The target was a nuclear transport factor 2 family protein from Thalassotalea, or possibly one domain of it. Its site spanned a helical surface and neighboring strands and loops, mixing aromatic side chains with polar and charged ones.

Target sequence: MQTILTPNVDDIAIKQRLFSFANYADNREFSLLGEIFSEQVRLDYTSTFGGEVQNLSRQQLIDQWAEFLPGFELTWHHLSKVRVTINEDRASAEADIIASHFLGSHFWQLCGRYHFKLHRNSANPHWQIYELTLHFDSEQGDRQAIIEAHKSGL

The starting design was a 67-residue minibinder with two helices: ELDPDDFLEIYEMLDERTKRFDAFLERLRRFHGNRDHIKRYRRRFRDNFFEYRNFVREARRRYRKRA

Modelled complex:
Amino acid sequence: MQTILTPNVDDIAIKQRLFSFANYADNREFSLLGEIFSEQVRLDYTSTFGGEVQNLSRQQLIDQWAEFLPGFELTWHHLSKVRVTINEDRASAEADIIASHFLGSHFWQLCGRYHFKLHRNSANPHWQIYELTLHFDSEQGDRQAIIEAHKSGL
Amino acid sequence: ELDPDDFLEIYEMLDERTKRFDAFLERLRRFHGNRDHIKRYRRRFRDNFFEYRNFVREARRRYRKRA
């Protein structure tokens, strides 16, 4: 059974996309963040924030994060236990996520698991994320940090 | 799919993120103080952080001509 995989070039590339997602989000590099996503993205954050699954353009997705993340003085998205499954020009990836958010005396930390779907094609050989689902597990602190972040606009 | 510029970007990104990890831990320490809480968080994030470092080592092994 060859299911325990030796990392290959595509595995490394996909993991790079996931770590770039965390890094660019935390550094507020929204232009670079947008480049790792497809032109259309299915976003499912419903387990954490309620509401409905969203089908967004790349720009709409980036706009949502650009309104959310900078309101915090510091964020840290820590990915771990990354698993990648590749089938030709499509792939899926999963990762544990610990996302920490700080604003003044407010703190909110989310723990859960991300599920990513990625694709590429011959015209654009770079892997891009077209689906992102957050599976909530637990949290610490309080969500008042989110409310305060919106007030700060920072 | 990965070319030399992609590997350079990976190394630079992870090097910068490693440096920023200390800043994150300092902020977490200030929020929780210097108590058993920060030791628990440091242990939790240290284990996850090693996964980032292992990723860098594997990427480097795959590409001999990297920065």
């Amino acid at each position: 059974m060859q299911t325990i995989l030796t990392p290959n070039v595509d595995d490394i590339a996909i993991k790079q996309r996931l770590f770039s997602f965390a890094n660019y989000a935390d550094n507020r590099e929204f232009s670079l963040l947008g480049e790792i996503f497809s032109e259309q993205v299915r976003l499912d954050y419903t387990s954490t924030f309620g509401g409905e699954v969203q089908n967004l353009s790349r720009q709409q997705l980036i706009d949502q994060w650009a309104e959310f993340l900078p309101g915090f003085e510091l964020t840290w998205h820590h990915l771990s236990k990354v698993r990648v499954t590749i089938n030709e020009d499509r792939a899926s990836a999963e990762a544990d996520i610990i996302a920490s958010h700080f604003l003044g005396s407010h703190f909110w930390q989310l723990c859960g698991r991300y599920h990513f779907k990625l694709h590429r094609n011959s015209a654009n050989p770079h892997w891009q994320i077209y689906e992102l689902t957050l599976h909530f597990d637990s949290e610490q602190g309080d969500r008042q940090a989110i409310i305060e972040a919106h007030k700060s606009g920072l | 799919e990965l070319d030399p510029d992609d590997f350079l970007e990976i190394y630079e990104m992870l090097d910068e993120r490693t440096k920023r990890f200390d800043a994150f831990l300092e902020r977490l320490r200030r929020f929780h103080g210097n108590r058993d809480h920060i030791k628990r968080y440091r242990r939790r994030f240290r284990d996850n952080f090693f996964e980032y470092r292992n990723f860098v080592r594997e990427a480097r092994r795959r590409y001999r001509k990297r920065a």

All structures and binding effects described here were computed, not measured. Each candidate carried one or more swaps made on the parent sequence, meaning the best design up to that point.

## Candidate 1: F49T

Binder Phe49, on helix 2, had no steady contact with the target. The predicted outcome of F49T was essentially no change in binding. Threonine made no steady contact either, which probably explains the tolerance. The swap was not kept.

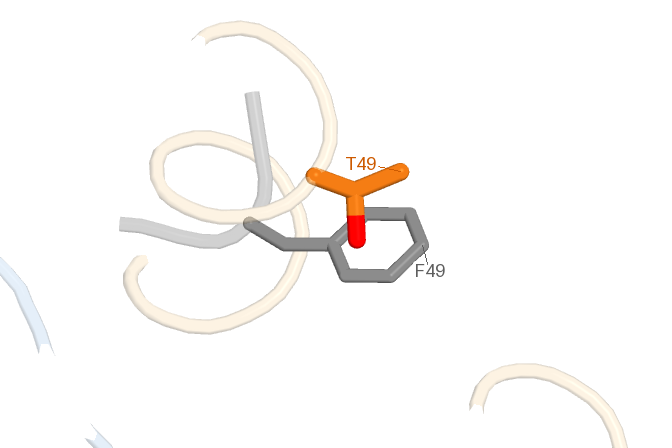
F49T, with the old binder laid onto the new pose, the old side chain gray and the new one orange; target residues, blue in other close-ups, are too distant to draw. These views use one predicted model apiece and draw its polar contacts as dashes; the text counts only contacts that most of the models share.

## Candidate 2: F55V

Binder Phe55, on helix 2, rested against target Ile12, Lys15 and Gln16. With F55V in place, the binder was predicted to roughly match the parent sequence, which stayed. Valine reached only Ile12, while binder Asn48 gained a hydrogen bond to target His78, possibly offsetting the lost packing.

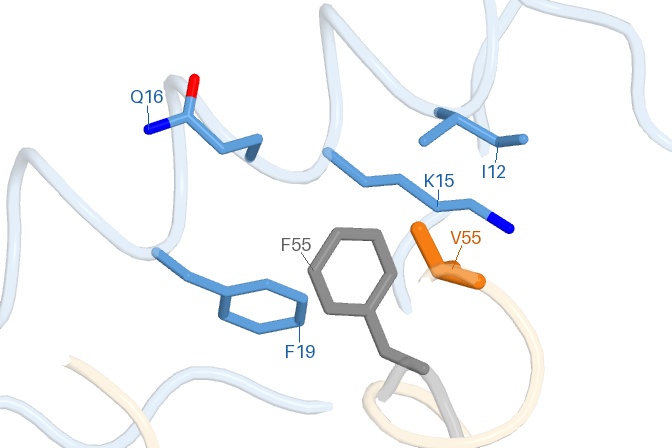
F55V beside target Ile12, Lys15, Gln16 and Phe19.

## Candidate 3: E51D

Binder Glu51, on helix 2, hydrogen-bonded to the backbone of target Lys81. E51D appeared inconsequential for modelled binding and was set aside. The shorter aspartate lost that bond, suggesting it had contributed little.

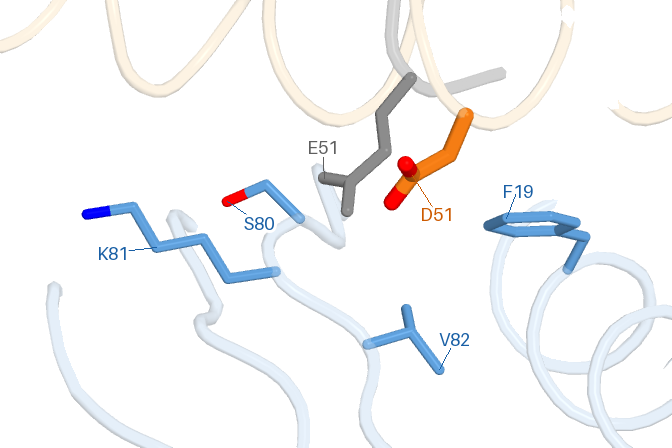
E51D near target Phe19, Ser80, Lys81 and Val82.

## Candidate 4: R62Y

Late in helix 2, binder Arg62 touched target Asn8 and hydrogen-bonded to the backbone of target Pro7. With R62Y, computed association was on par with the parent sequence, which was retained. Tyrosine held neither contact, so both seemed dispensable.

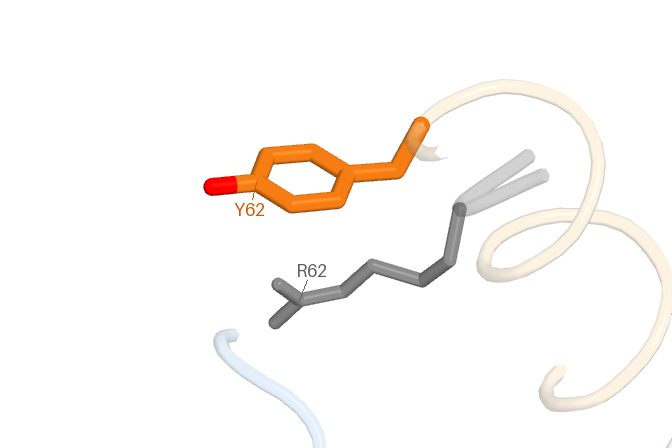
R62Y, with the old binder laid onto the new pose and no target residue near enough to draw.

## Candidate 5: M13E, F24L and R44L

On binder helix 1, Met13 lay against target Phe19, Ser20 and Asn23, and Phe24 against target Trp76, Ser100 and Phe102. Binder Arg44, on helix 2, touched target Ile98. Predicted binding after M13E, F24L and R44L was worse than that of the parent sequence, and the swaps were dropped.

The binder could not be placed reliably. Burying a charge at position 13 or losing the ring at 24 may have been costly, but the three effects could not be separated.

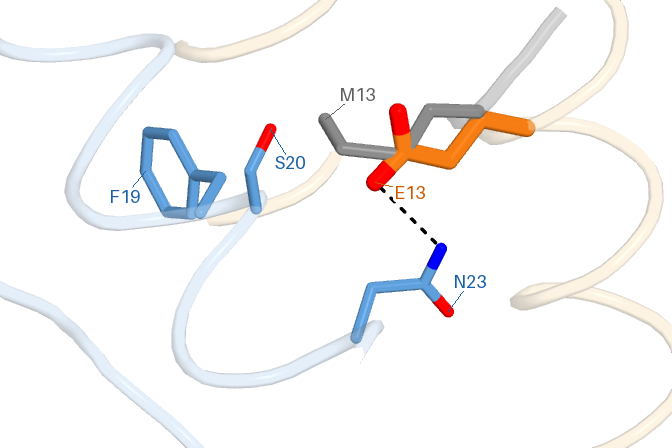
M13E with target Phe19, Ser20 and Asn23.

## Candidate 6: F45I

Binder Phe45, on helix 2, leaned on target His78. F45I left predicted engagement about the same and was not adopted. Isoleucine still met His78, suggesting that this contact did not require a ring.

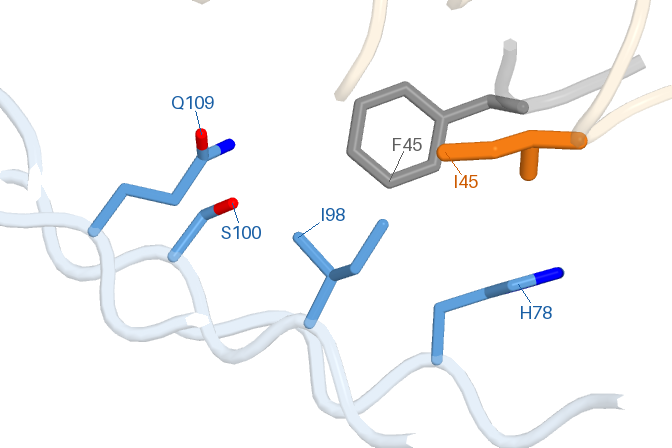
F45I among target His78, Ile98, Ser100 and Gln109.

## Candidate 7: F31R

Binder Phe31, at the end of helix 1, nestled against target Phe102, Ser105 and Phe107. With F31R in place, the binder was expected to underperform the parent sequence, so the swap was discarded. No dependable pose emerged, but a charged side chain probably suited this aromatic patch poorly.

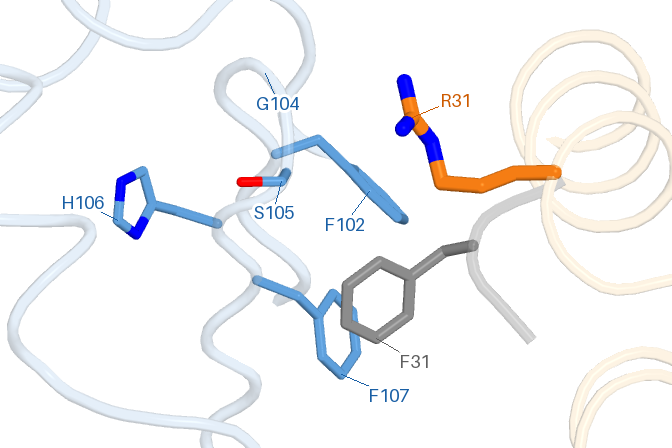
F31R, laid onto the earlier design's pose, with target Phe102, Gly104, Ser105, His106 and Phe107.

## Candidate 8: R20L

Midway along helix 1, binder Arg20 touched and hydrogen-bonded to target Asn27. R20L appeared beneficial to predicted binding and entered the parent sequence.

Leucine settled against target Asp26 and Trp76. Covering the tryptophan's broad ring with a nonpolar side chain was plausibly worth more than a hydrogen bond that water could also supply.

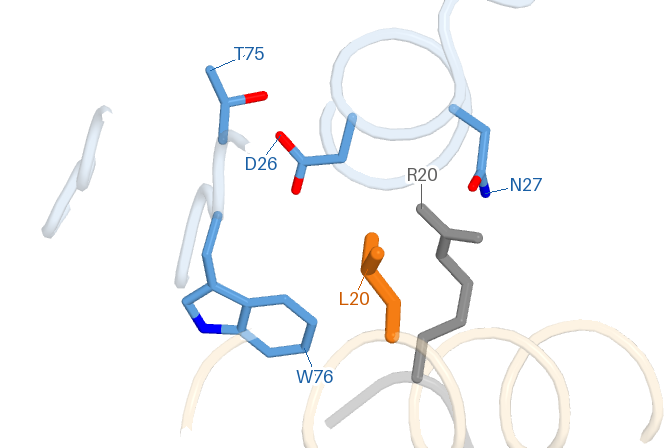
R20L beside target Asp26, Asn27, Thr75 and Trp76.

## Candidate 9: R17K

Binder Arg17, on helix 1, contacted target Phe19, Ala22, Asn23 and Trp76. It also formed a salt bridge with target Asp26 and a hydrogen bond to the backbone of target His77. For the binder carrying R17K, computed association was strongly disfavored relative to the parent sequence, so arginine stayed.

The variant's pose was uncertain. Lysine preserved the charge, so the loss probably reflected the missing guanidinium group, whose flat, branched shape can engage several partners at once.

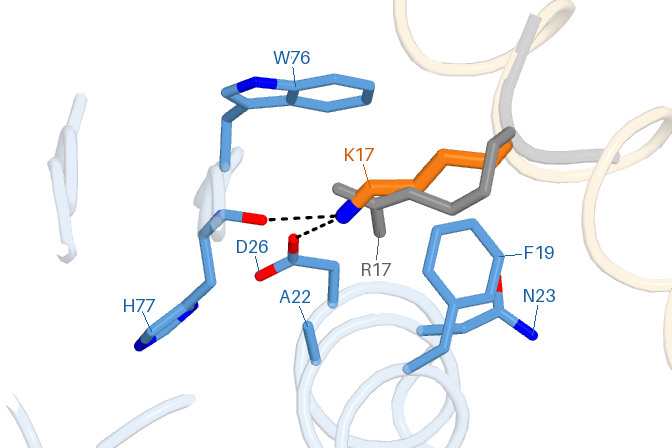
R17K with target Phe19, Ala22, Asn23, Asp26, Trp76 and His77.

## Candidate 10: E16Q

Binder Glu16, on helix 1, hydrogen-bonded to target Asn23. Modelled binding after E16Q was better than that of the parent sequence, and the swap was carried forward with R20L.

Glutamine only grazed target Asn27, so the contacts did not explain the gain. Removing a negative charge may have eased repulsion from target Asp26 and Glu29.

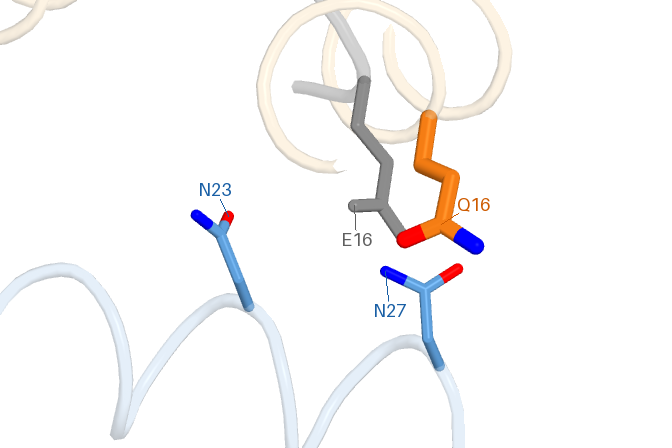
E16Q near target Asn23 and Asn27.

## Candidate 11: R44L

Binder Arg44 now lay across target His78 and Ile98. The predicted outcome of R44L was a loss of engagement, and the swap was rejected. Leucine merely brushed both residues, perhaps because it was too short to reach them well from this pose.

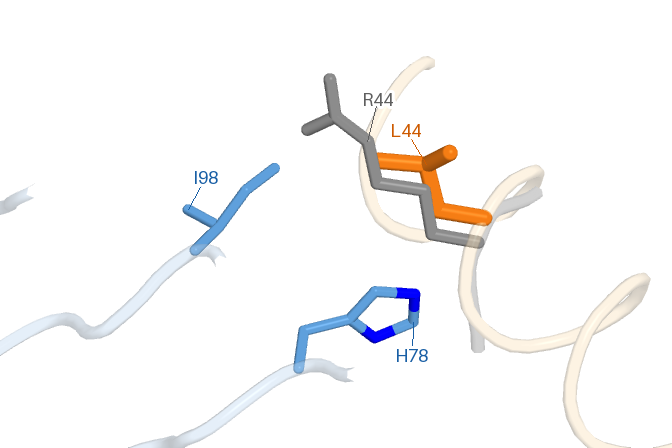
R44L beside target His78 and Ile98.

## Candidate 12: R17Q, R27F and R62Y

Binder Arg17 still linked target Asp26 and His77, and binder Arg62 touched target Val9. Binder Arg27, on helix 1, formed a salt bridge with target Glu73 and lay against target Leu74 and Phe102. With R17Q, R27F and R62Y in place, the binder was predicted to underperform the parent sequence, and none was kept.

Binder Gln17 only hydrogen-bonded to target Asn23. Binder Phe27 retained its neighbors without the salt bridge, and binder Tyr62 met target Val9 and Ile12. The lost charge pairing was a likely cause, though no swap was isolated here.

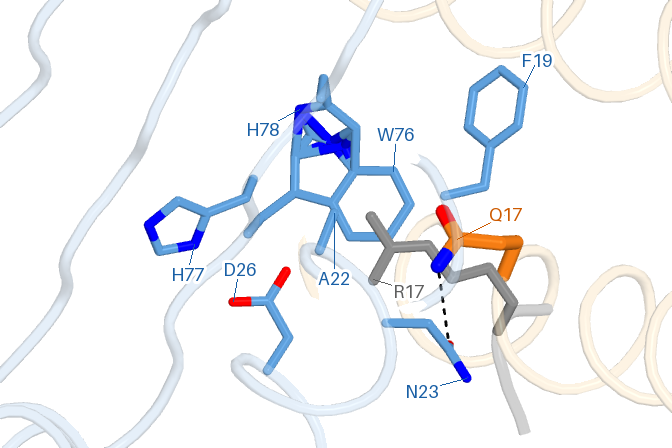
R17Q with target Phe19, Ala22, Asn23, Asp26, Trp76, His77 and His78.

## Candidate 13: I10V, E12R and F55L

Early in binder helix 1, Ile10 scarcely reached target Gln16, and Glu12 had no lasting contact. Binder Phe55 rested on target Lys15. Together, I10V, E12R and F55L appeared highly beneficial to computed binding, and all three joined the parent sequence.

Binder Val10 fitted against target Gln16, and binder Leu55 still met target Lys15. Target Glu29 gained a salt bridge from binder Arg12 and a hydrogen bond from binder Gln16. Reversing a charge opposite this acidic residue plausibly helped, but the credit belonged to the group.

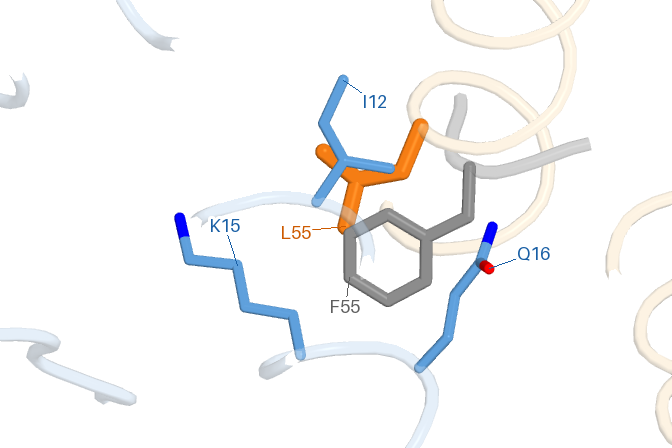
F55L beside target Ile12, Lys15 and Gln16.

## Candidate 14: R17K, R27F and F31E

Binder Arg17 and Arg27 paired with target Asp26 and Glu73, respectively, while binder Phe31 covered target Phe102, Ser105, His106 and Phe107. For the binder carrying R17K, R27F and F31E, predicted association was strongly disfavored, and the parent sequence stood.

The binder shifted. Its Lys17 made only glancing contacts, its Phe27 packed without a salt bridge, and its Glu31 reached only target Gly104. R17K had already been damaging alone in the predictions, and the other swaps may have added to the cost.

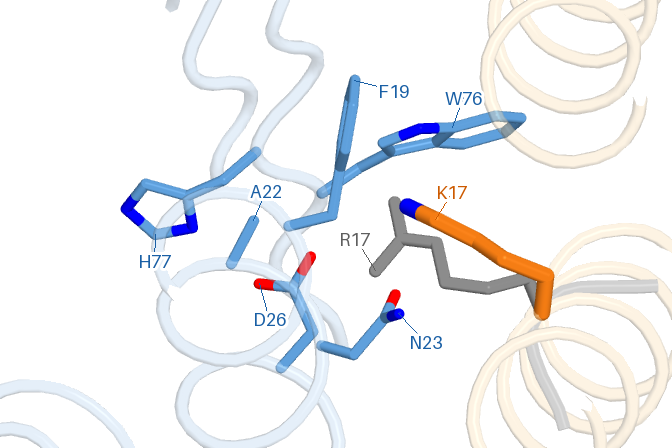
R17K among target Phe19, Ala22, Asn23, Asp26, Trp76 and His77.

## Candidate 15: R27F, F31E and R44L

Binder Arg27 paired with target Glu73, binder Phe31 covered the aromatic patch, and binder Arg44 touched target His78. Modelled binding after R27F, F31E and R44L was far worse than that of the parent sequence, so all were dropped.

In a shifted pose, binder Leu44 reached target His78 and Ile98, but binder Phe27 lacked the salt bridge and binder Glu31 touched only target Gly104. The result was consistent with position 31 tolerating neither charge, although the other swaps could have shared the blame.

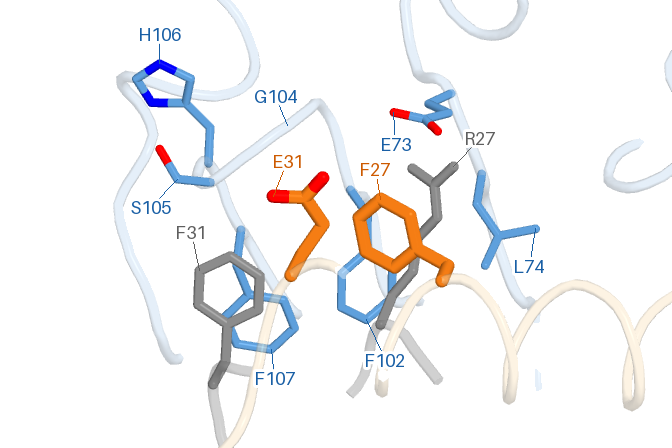
R27F and F31E with target Glu73, Leu74, Phe102, Gly104, Ser105, His106 and Phe107.

## Candidate 16: R62E

Binder Arg62 hydrogen-bonded to the backbone of target Pro7. The computed outcome of R62E was no appreciable change in binding, and the swap was not retained. Glutamate touched target Val9 instead. As with tyrosine earlier, the tolerance suggested a peripheral position.

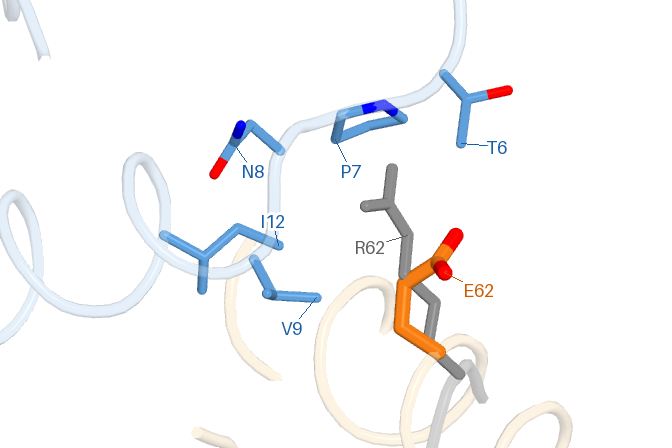
R62E near target Thr6, Pro7, Asn8, Val9 and Ile12.

## What the predictions favored

The best design carried I10V, E12R, E16Q, R20L and F55L, and was predicted to bind far better than the start, with a confidently modelled interface.

Final sequence: ELDPDDFLEVYRMLDQRTKLFDAFLERLRRFHGNRDHIKRYRRRFRDNFFEYRNLVREARRRYRKRA

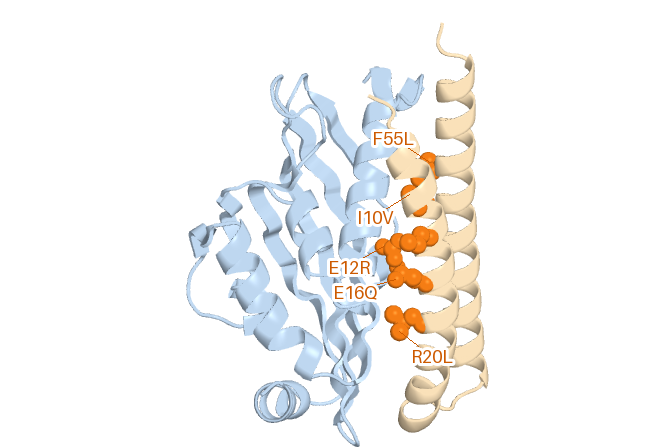
The final complex, with the target pale blue, the binder pale orange and side chains that differ from the start as orange spheres.

Binder helix 1 carried most of the modelled interface. The predictions favored arginine at position 17, joining target Asp26 to the His77 backbone, leucine at 20 against target Trp76, and phenylalanine at 31 against target Phe102 and Phe107. Near the target's acidic residues, they preferred neutral glutamine to glutamate at binder position 16. Nonpolar Met13 and Phe24 and salt-bridging Arg12 and Arg27 also looked useful on the binder, although they were changed only in combinations.

Helix 2 was more forgiving, accepting the swaps tried at 45, 49, 51, 55 and 62, but arginine was preferred to leucine at 44. Above all, the predictions argued against placing a charge at binder position 31 or replacing binder Arg17, even with lysine.